Mutations in a minibinder designed against an archaeal dinitrogenase iron-molybdenum cofactor protein

Target sequence: MPRVAVPSKDSSGLESTIEEHFGRAKYFTLIEIEDNRISSVEVVENPLKEHFPGELPRFLKKLGVEVVVVERIGPRAKSFFESLNIKVLEGHRGRVKEIIEKLLESGILI

Starting binder sequence: MSEEEREARRRIEELFDRLKKLLDIYFRQKDQEEGGKVSPEVGRQNRKELRKALREVRRRLEEIYEKAVLTPEDRERIIRRIEMIEIILKMAQ

Backbone model:
Amino acid sequence: MPRVAVPSKDSSGLESTIEEHFGRAKYFTLIEIEDNRISSVEVVENPLKEHFPGELPRFLKKLGVEVVVVERIGPRAKSFFESLNIKVLEGHRGRVKEIIEKLLESGILI
Amino acid sequence: MSEEEREARRRIEELFDRLKKLLDIYFRQKDQEEGGKVSPEVGRQNRKELRKALREVRRRLEEIYEKAVLTPEDRERIIRRIEMIEIILKMAQ
Repeated sequence: MPRVAVPSKDSSGLESTIEEHFGRAKYFTLIEIEDNRISSVEVVENPLKEHFPGELPRFLKKLGVEVVVVERIGPRAKSFFESLNIKVLEGHRGRVKEIIEKLLESGILI
Repeated sequence: MSEEEREARRRIEELFDRLKKLLDIYFRQKDQEEGGKVSPEVGRQNRKELRKALREVRRRLEEIYEKAVLTPEDRERIIRRIEMIEIILKMAQ
């Protein structure tokens, strides 16, 4: 049952819009998936004041994230996620709720 | 912040810059290997040398952590960079 992170433009959770580039995210919407359904939603603020490569993937790993959903992500950040055994789903746009609902419907979050 | 704390900060920032450069080297070398621009033996030797350099940065950060007068912020920064070195060492195996 994966915990899914979506970089988000604000703190409104499922009603937020995905942040277009992973590295710019001020918020992460954390969604727990249970039995192919949303079981809980939490929002966390990006705590990092300075960027060092890989720190944000490490932060998400410590939160128990198993899947990150992004529109765009740089290849170096992607490499860090792979090293941490976090699945990266790219090319998703729009409202967090709609993105997650489409992913649930596809079965990719099982 | 004391003068000792400022001096320690300058030292760790030099090491943080070194670590950034080592990470750039890692990704450049990875591209060369995937692009077939170096032999597998050269690739393995390059990764071995990179791991050696990473361990030296870790050793120096650990020494500063143990011995220097550090702000709480700088103590946390060192811990995070050591954790990142461990990840990069795994990537470079």

The site on this Thermoprotei archaeon protein comprised loop residues L48 and E50 through G54, and helical residues E55, R58, K62, R76, S79, F80, S83 and L84. The 93-residue binder faced it with helices 1 and 3. All structures and binding effects described here were computed, not measured. Each step mutated the current lead, which was initially the starting design.

The first step, R81->E/M91->E, changed two residues in binder helix 3. R81 had formed salt bridges with target E50 and E55 and lain against F52, while M91 had contacted target F80 and S83. In simulations, the variant was predicted to bind far less favorably than the lead. No reliable binding pose emerged. E81 probably repelled the two glutamates, and E91 would have put a charge against an aromatic ring.

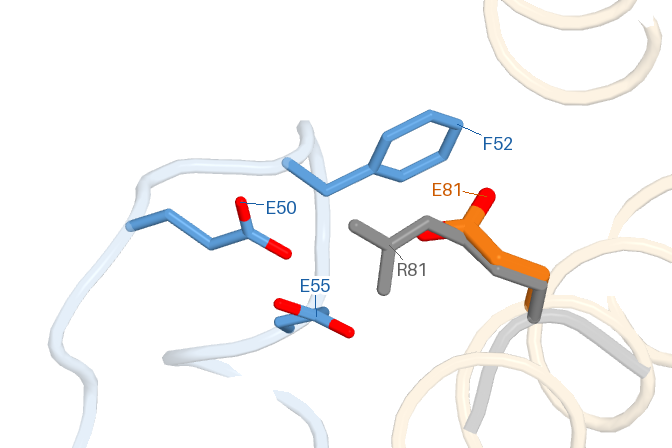
R81->E overlaid on the earlier pose near target E50, F52 and E55, with the old side chain gray, the new one orange and target residues blue. Only one of the repeated predictions is pictured each time, with dashes for its possible hydrogen bonds; a bond that most other predictions lack is treated as absent in the text.

L23->M/K30->A altered helix 1, where L23 had rested on target P53 and F80 and K30 had grazed target S79. With these mutations, the binder was predicted to be neither tighter nor weaker. M23 kept both contacts and added target F52, while A30 made no lasting contact. Methionine seemed an adequate hydrophobic substitute, and the lysine appeared to contribute little.

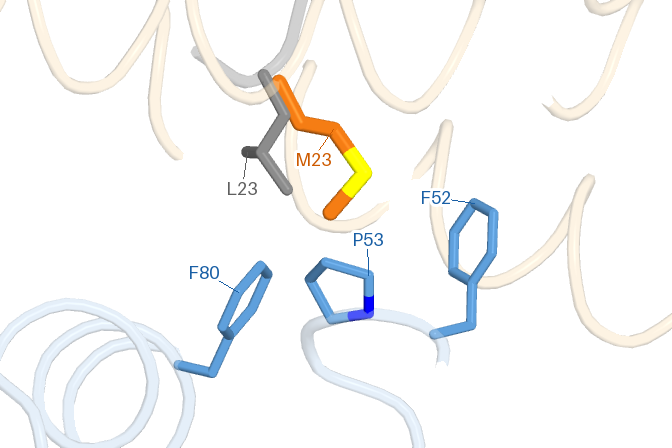
L23->M with target F52, P53 and F80.

F27->H/R77->D replaced a helix 1 ring lying across target R76, S79 and F80, and a helix 3 arginine paired with target E50. The predicted interface was far worse than the lead's, and the binder could not be placed with confidence. Histidine may have been too polar for that patch, and aspartate may have repelled E50.

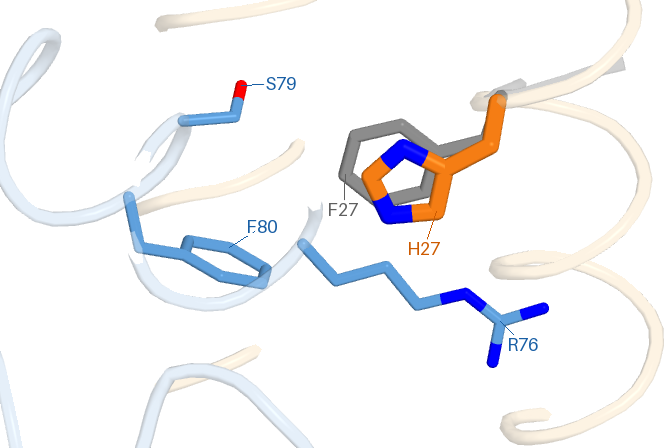
F27->H with target R76, S79 and F80.

F27->E/R81->V/M84->A changed the same ring, the arginine bridging target E50 and E55, and a helix 3 methionine touching target F52, G54, E55 and F80. Modelled binding dropped steeply, leaving no dependable pose. Losing two large nonpolar side chains and two salt bridges at once was a plausible cause, though their shares could not be separated.

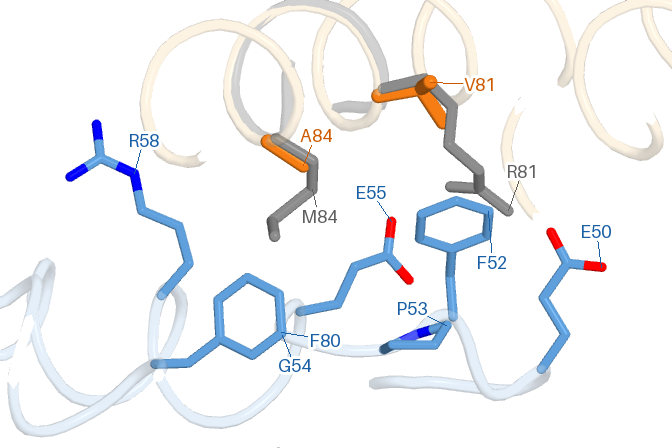
M84->A and R81->V overlaid on the earlier pose near target E50, F52, G54, E55 and F80.

L23->I/Q29->L involved the leucine on target P53 and F80 and a helix 1 glutamine with no stable target contact. The variant was predicted to bind more favorably and became the current lead. I23 touched target F52 and P53 but not F80, and L29 stayed off the target. The branched isoleucine may have fitted the loop better, or L29 may have stabilized the helix.

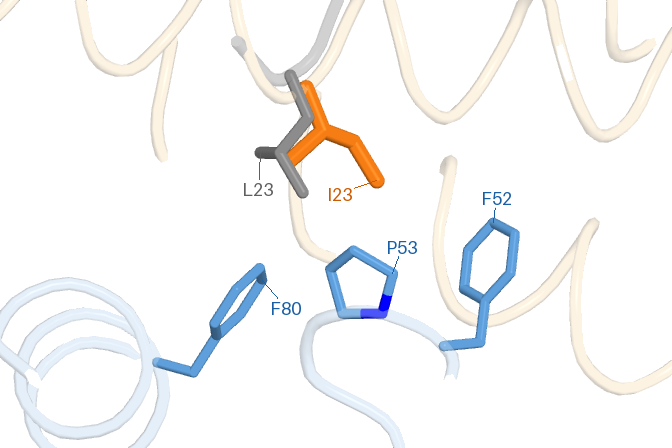
L23->I with target F52, P53 and F80.

I23->M/K30->T exchanged the isoleucine on target F52 and P53, along with the lysine at the edge of target S79. The result was a weaker binder in the prediction. M23 also reached target F80, while T30 had no persistent contact. Touching more residues thus did not ensure a better fit. Methionine's flexibility or threonine's low helix propensity could have been responsible.

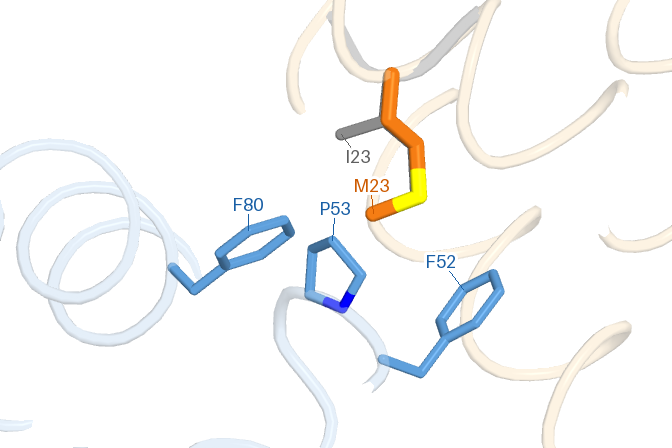
I23->M with target F52, P53 and F80.

L19->F/F27->N changed the helix 1 leucine on target F52 and the ring on target R76, S79 and F80. The computed interface was much poorer than the lead's, with no trustworthy pose. A small, polar asparagine probably could not cover the surface that F27 had covered, although the effect of F19 was not isolated.

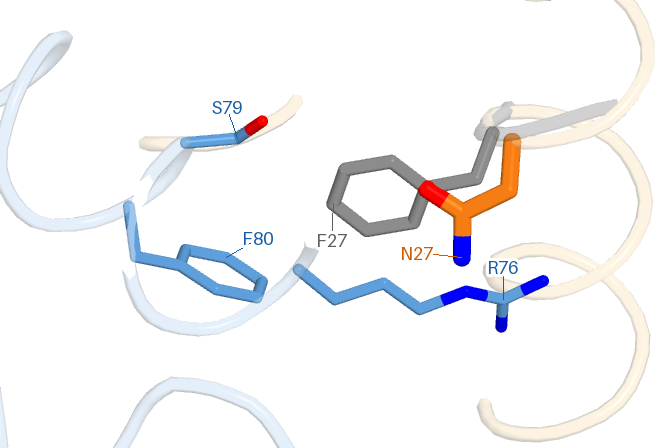
F27->N overlaid on the earlier pose near target R76, S79 and F80.

In K20->R/M84->L, the helix 1 lysine had lain against target F52, and the methionine, in this lead, against target G54, E55, R58 and F80. Modelled binding rose, and both mutations were carried forward. R20 stayed on F52, while binder L84 contacted target F52, G54 and F80. Leucine may have suited the space between the two rings, and arginine's flat tip can stack on an aromatic face. Either could have supplied the gain.

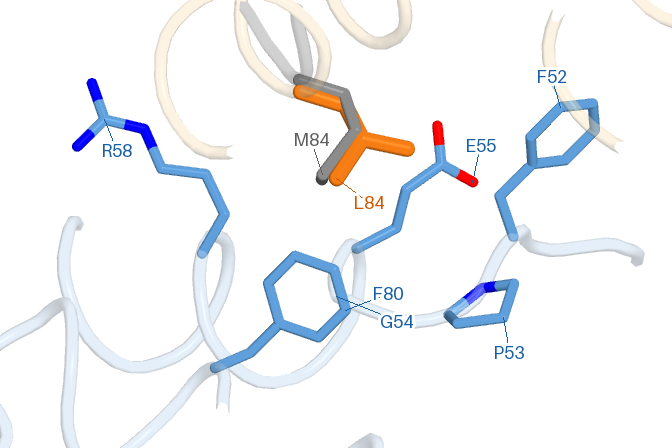
M84->L with target F52, G54, E55, R58 and F80.

R20->Y/K30->P/L84->K replaced the arginine on target F52, the lysine skimming target S79, and the leucine among target F52, G54 and F80. In simulations, the variant had far less favorable predicted binding and no convincing pose. Proline could have disrupted helix 1, and K84 would have carried a charge into the nonpolar center of the interface.

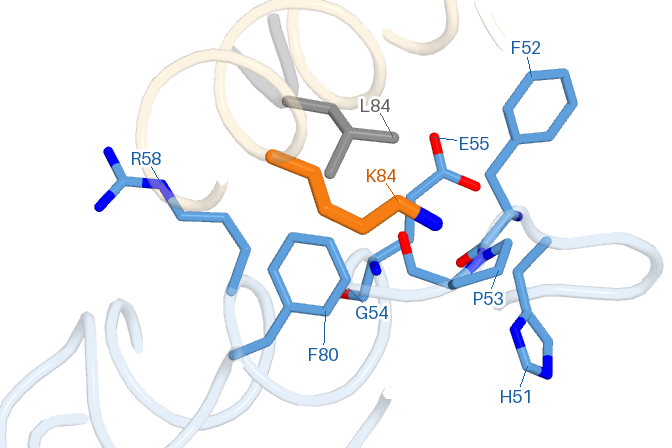
L84->K overlaid on the earlier pose near target F52, G54 and F80.

R81->Y/L84->W changed that central leucine and the arginine that, in this lead, lay on target F52 and paired with E55. The binder was predicted to become much weaker. Y81 made no lasting contact, and W84 touched target F52, E55 and R58 but not G54 or F80. Binder R80 also lost its packing on target E55, as did binder I87 on target R58. Beyond the missing salt bridge, tryptophan's bulk may have displaced its neighbors.

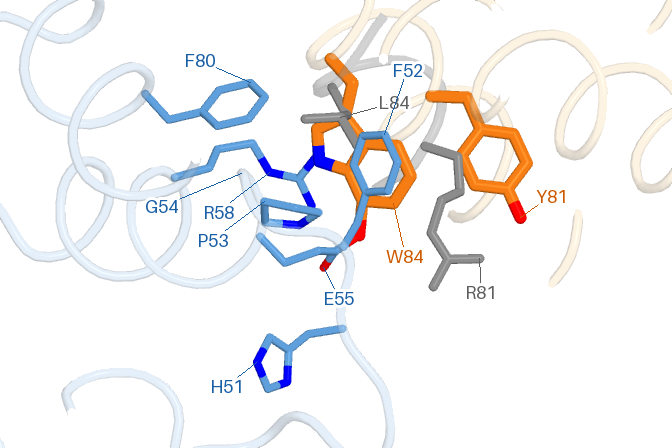
L84->W and R81->Y with target F52, G54, E55, R58 and F80.

L19->F/R80->W/L84->F put aromatic rings at three binder positions. L19 had touched target F52, R80 had touched target L48 and formed a salt bridge with E55, and L84 had met target F52, G54 and F80. The modelled interface was far worse than the lead's. F19 stayed on F52, W80 lay on target E55, R58 and F59, and F84 met target F52, G54, E55 and R58. Contact between position 84 and target F80 was again absent, suggesting that a ring fitted poorly there.

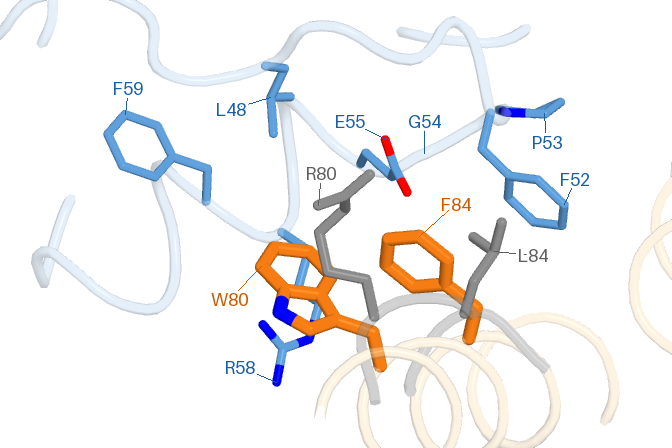
L84->F and R80->W with target L48, F52, G54, E55, R58 and F59.

L19->F/R80->N again changed the leucine on target F52 and the arginine at target L48 and E55. Predicted binding held about steady, and the lead was unchanged. F19 remained on F52, and N80 hydrogen-bonded to target R58. Binder R20 gained contact with target P53, and binder L84 with target E55. These contacts may have offset the lost salt bridge. The apparent tolerance of F19 also pointed to the other mutations in the earlier variants containing it.

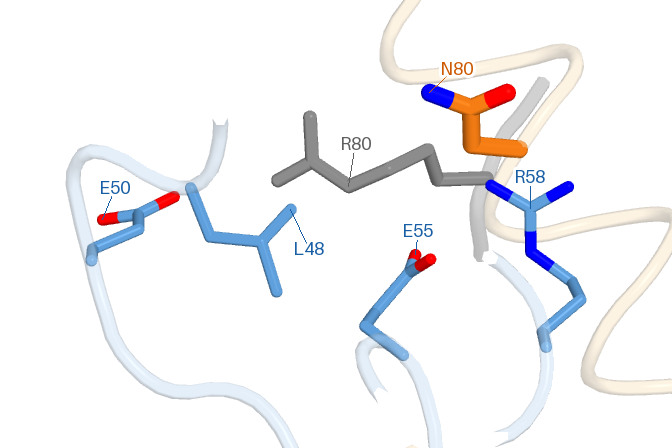
R80->N with target L48, E50, E55 and R58.

N46->R/E76->D/L89->E altered one residue in binder helix 2 and two in helix 3, none in stable contact with the target. The variant was computed to bind more favorably and became the current lead. The new side chains made no lasting target contacts either, so the contacts did not explain the gain. An indirect effect on the binder's fold or charge was possible.

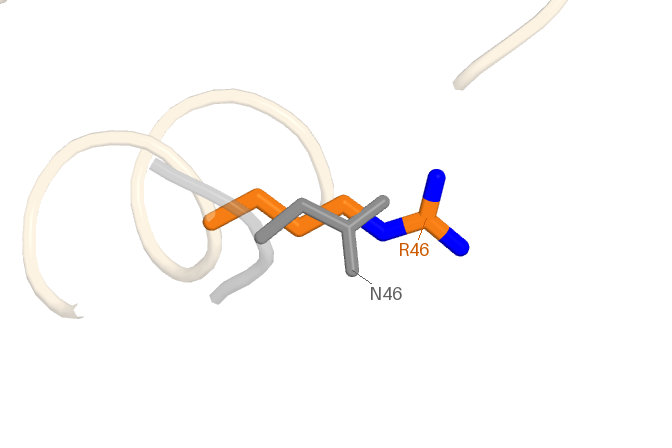
N46->R, with no target residue close enough to be drawn.

R20->L/K30->Q replaced an arginine that now hydrogen-bonded to the backbone of target H51 and lay on F52, and the lysine brushing target S79. The binder was predicted to be about as tight as the lead, which was kept. L20 contacted target F52 and P53, Q30 still brushed S79, and binder R80 gained contact with target L48. Nonpolar packing may have compensated for the hydrogen bond.

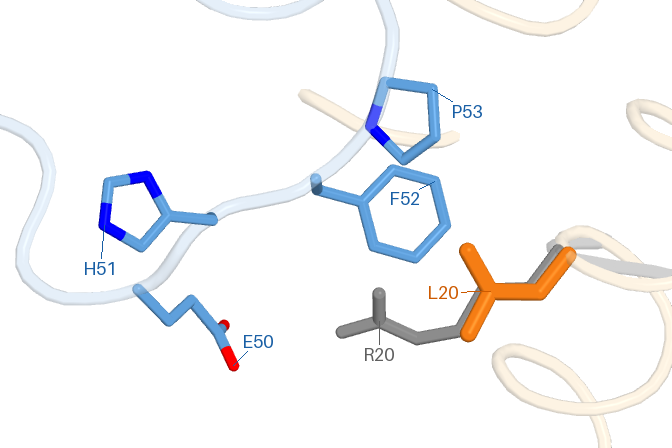
R20->L with target H51, F52 and P53.

In L19->Q/I23->V/R80->F, the leucine had touched target F52 and the isoleucine target P53. The arginine had paired with target E55 while lying near the like-charged R58. The computed interface was much worse than the lead's. Q19 and V23 kept their partners, and binder F80 lay on target E55 and R58 without a salt bridge. Since N80 had been tolerated without that bridge, likelier causes were a ring among charged residues or poorer nonpolar cover of the target loop.

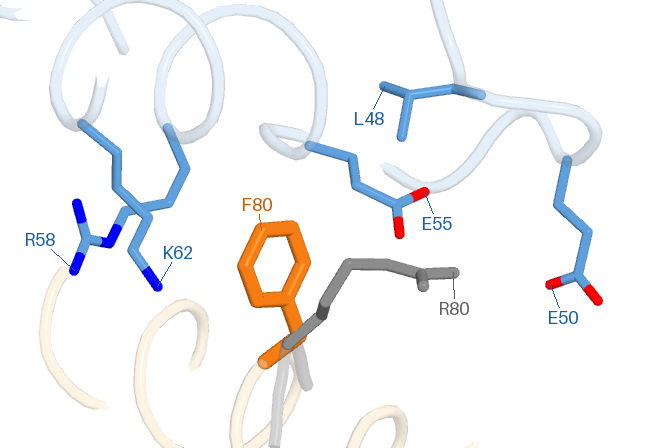
R80->F with target L48, E55 and R58.

F27->Y/R28->F added a hydroxyl to the ring on target R76, S79 and F80, and replaced a helix 1 arginine that only grazed target R76. Modelled binding fell sharply. Y27 kept all three contacts and hydrogen-bonded to S79 and the R76 backbone, F28 had no stable contact, and binder R80 gained target L48. These contacts did not account for the drop. Burying the hydroxyl may have cost more than its bonds returned, or F28 may have been unfavorable.

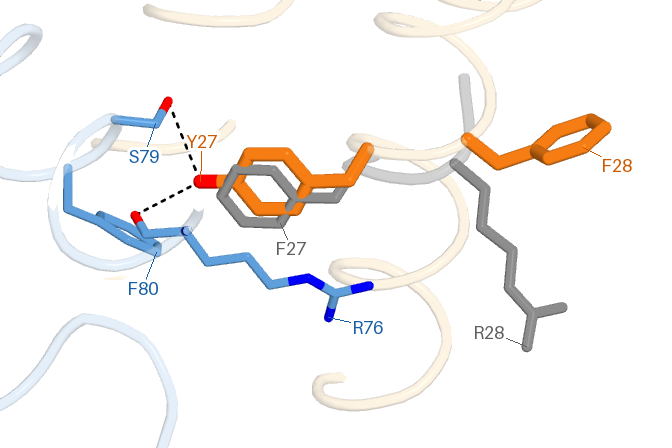
F27->Y and R28->F with target R76, S79 and F80.

D24->E/E83->L changed two acidic binder residues. D24 in helix 1 had paired with target R76, and E83 in helix 3 with target R58 and K62. In simulations, the variant was predicted to bind less favorably than the lead. E24 retained its salt bridge, but L83 only skimmed R58. Binder R80 gained target L48, while binder I23 lost target P53 and binder R81 lost its bridge to target E50. Leaving two positive target residues without their acidic partner was the likeliest cause.

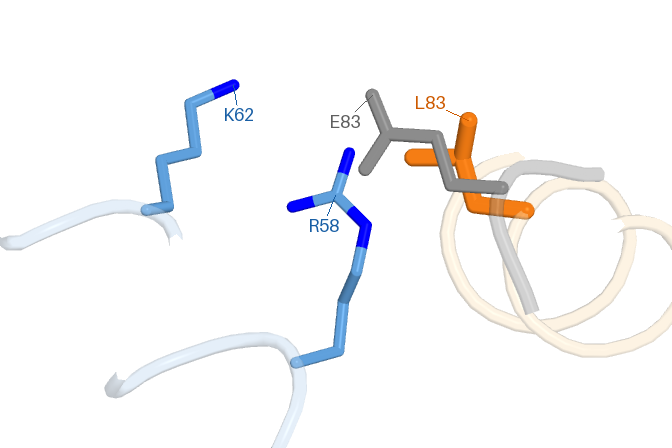
E83->L with target R58 and K62.

R20->M/I23->N replaced the arginine at target H51 and F52 and the isoleucine on target P53. The binder was predicted to become weaker. M20 contacted target F52 and P53, and N23 hydrogen-bonded to the P53 backbone. Binder F16 and R80 gained target F52 and L48, respectively, while binder R81 lost its bridge to target E50 and binder M91 lost target S79. As nonpolar L20 had been tolerated, the polar N23 was the more probable cause.

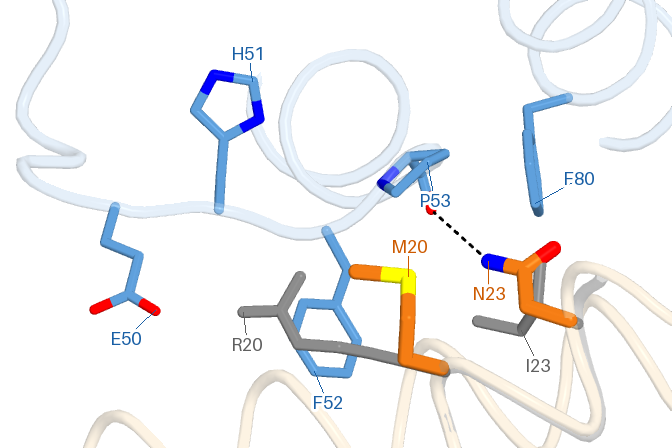
R20->M and I23->N with target H51, F52 and P53.

The best design overall carried K20->R/L23->I/Q29->L/N46->R/E76->D/M84->L/L89->E. It was predicted to bind far better than the starting design, with a confidently modelled interface.

Final binder sequence: MSEEEREARRRIEELFDRLRKLIDIYFRLKDQEEGGKVSPEVGRQRRKELRKALREVRRRLEEIYEKAVLTPEDRDRIIRRIELIEIIEKMAQ

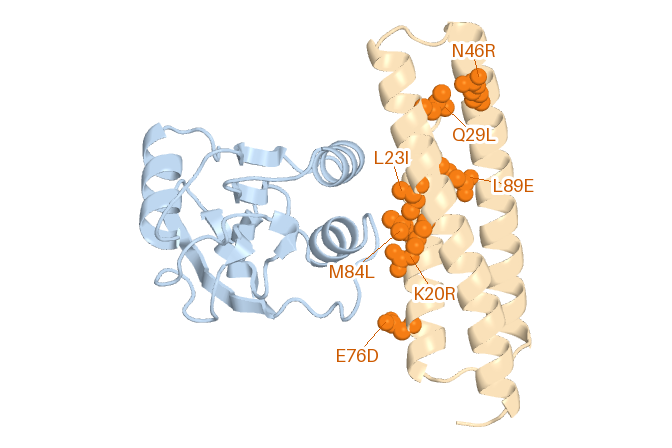
The whole final complex, with the target pale blue, the binder pale orange and side chains that differ from the start as orange spheres.

The predictions favored a nonpolar center over target F52, P53, G54 and F80. Binder L19 and I23 covered the loop, L84 reached both target phenylalanines, and F27, I87, I88 and M91 gathered around target F80. Around this center they favored complementary charges: binder R77 and R81 facing target E50 and E55, D24 facing target R76, and E83 facing target R58 and K62. Binder positions 19, 20 and 80 allowed some latitude, accepting phenylalanine, leucine and asparagine, respectively.

Because mutations came in groups, the cautions were inferences. The predictions argued against replacing binder F27 or R81, removing the acid at 83, or placing acids at 77 or 91. They also disfavored alanine, lysine or aromatics at 84, aromatics at 80, asparagine at 23 and proline within helix 1. Modest changes in shape at the center were favored over added bulk or polarity.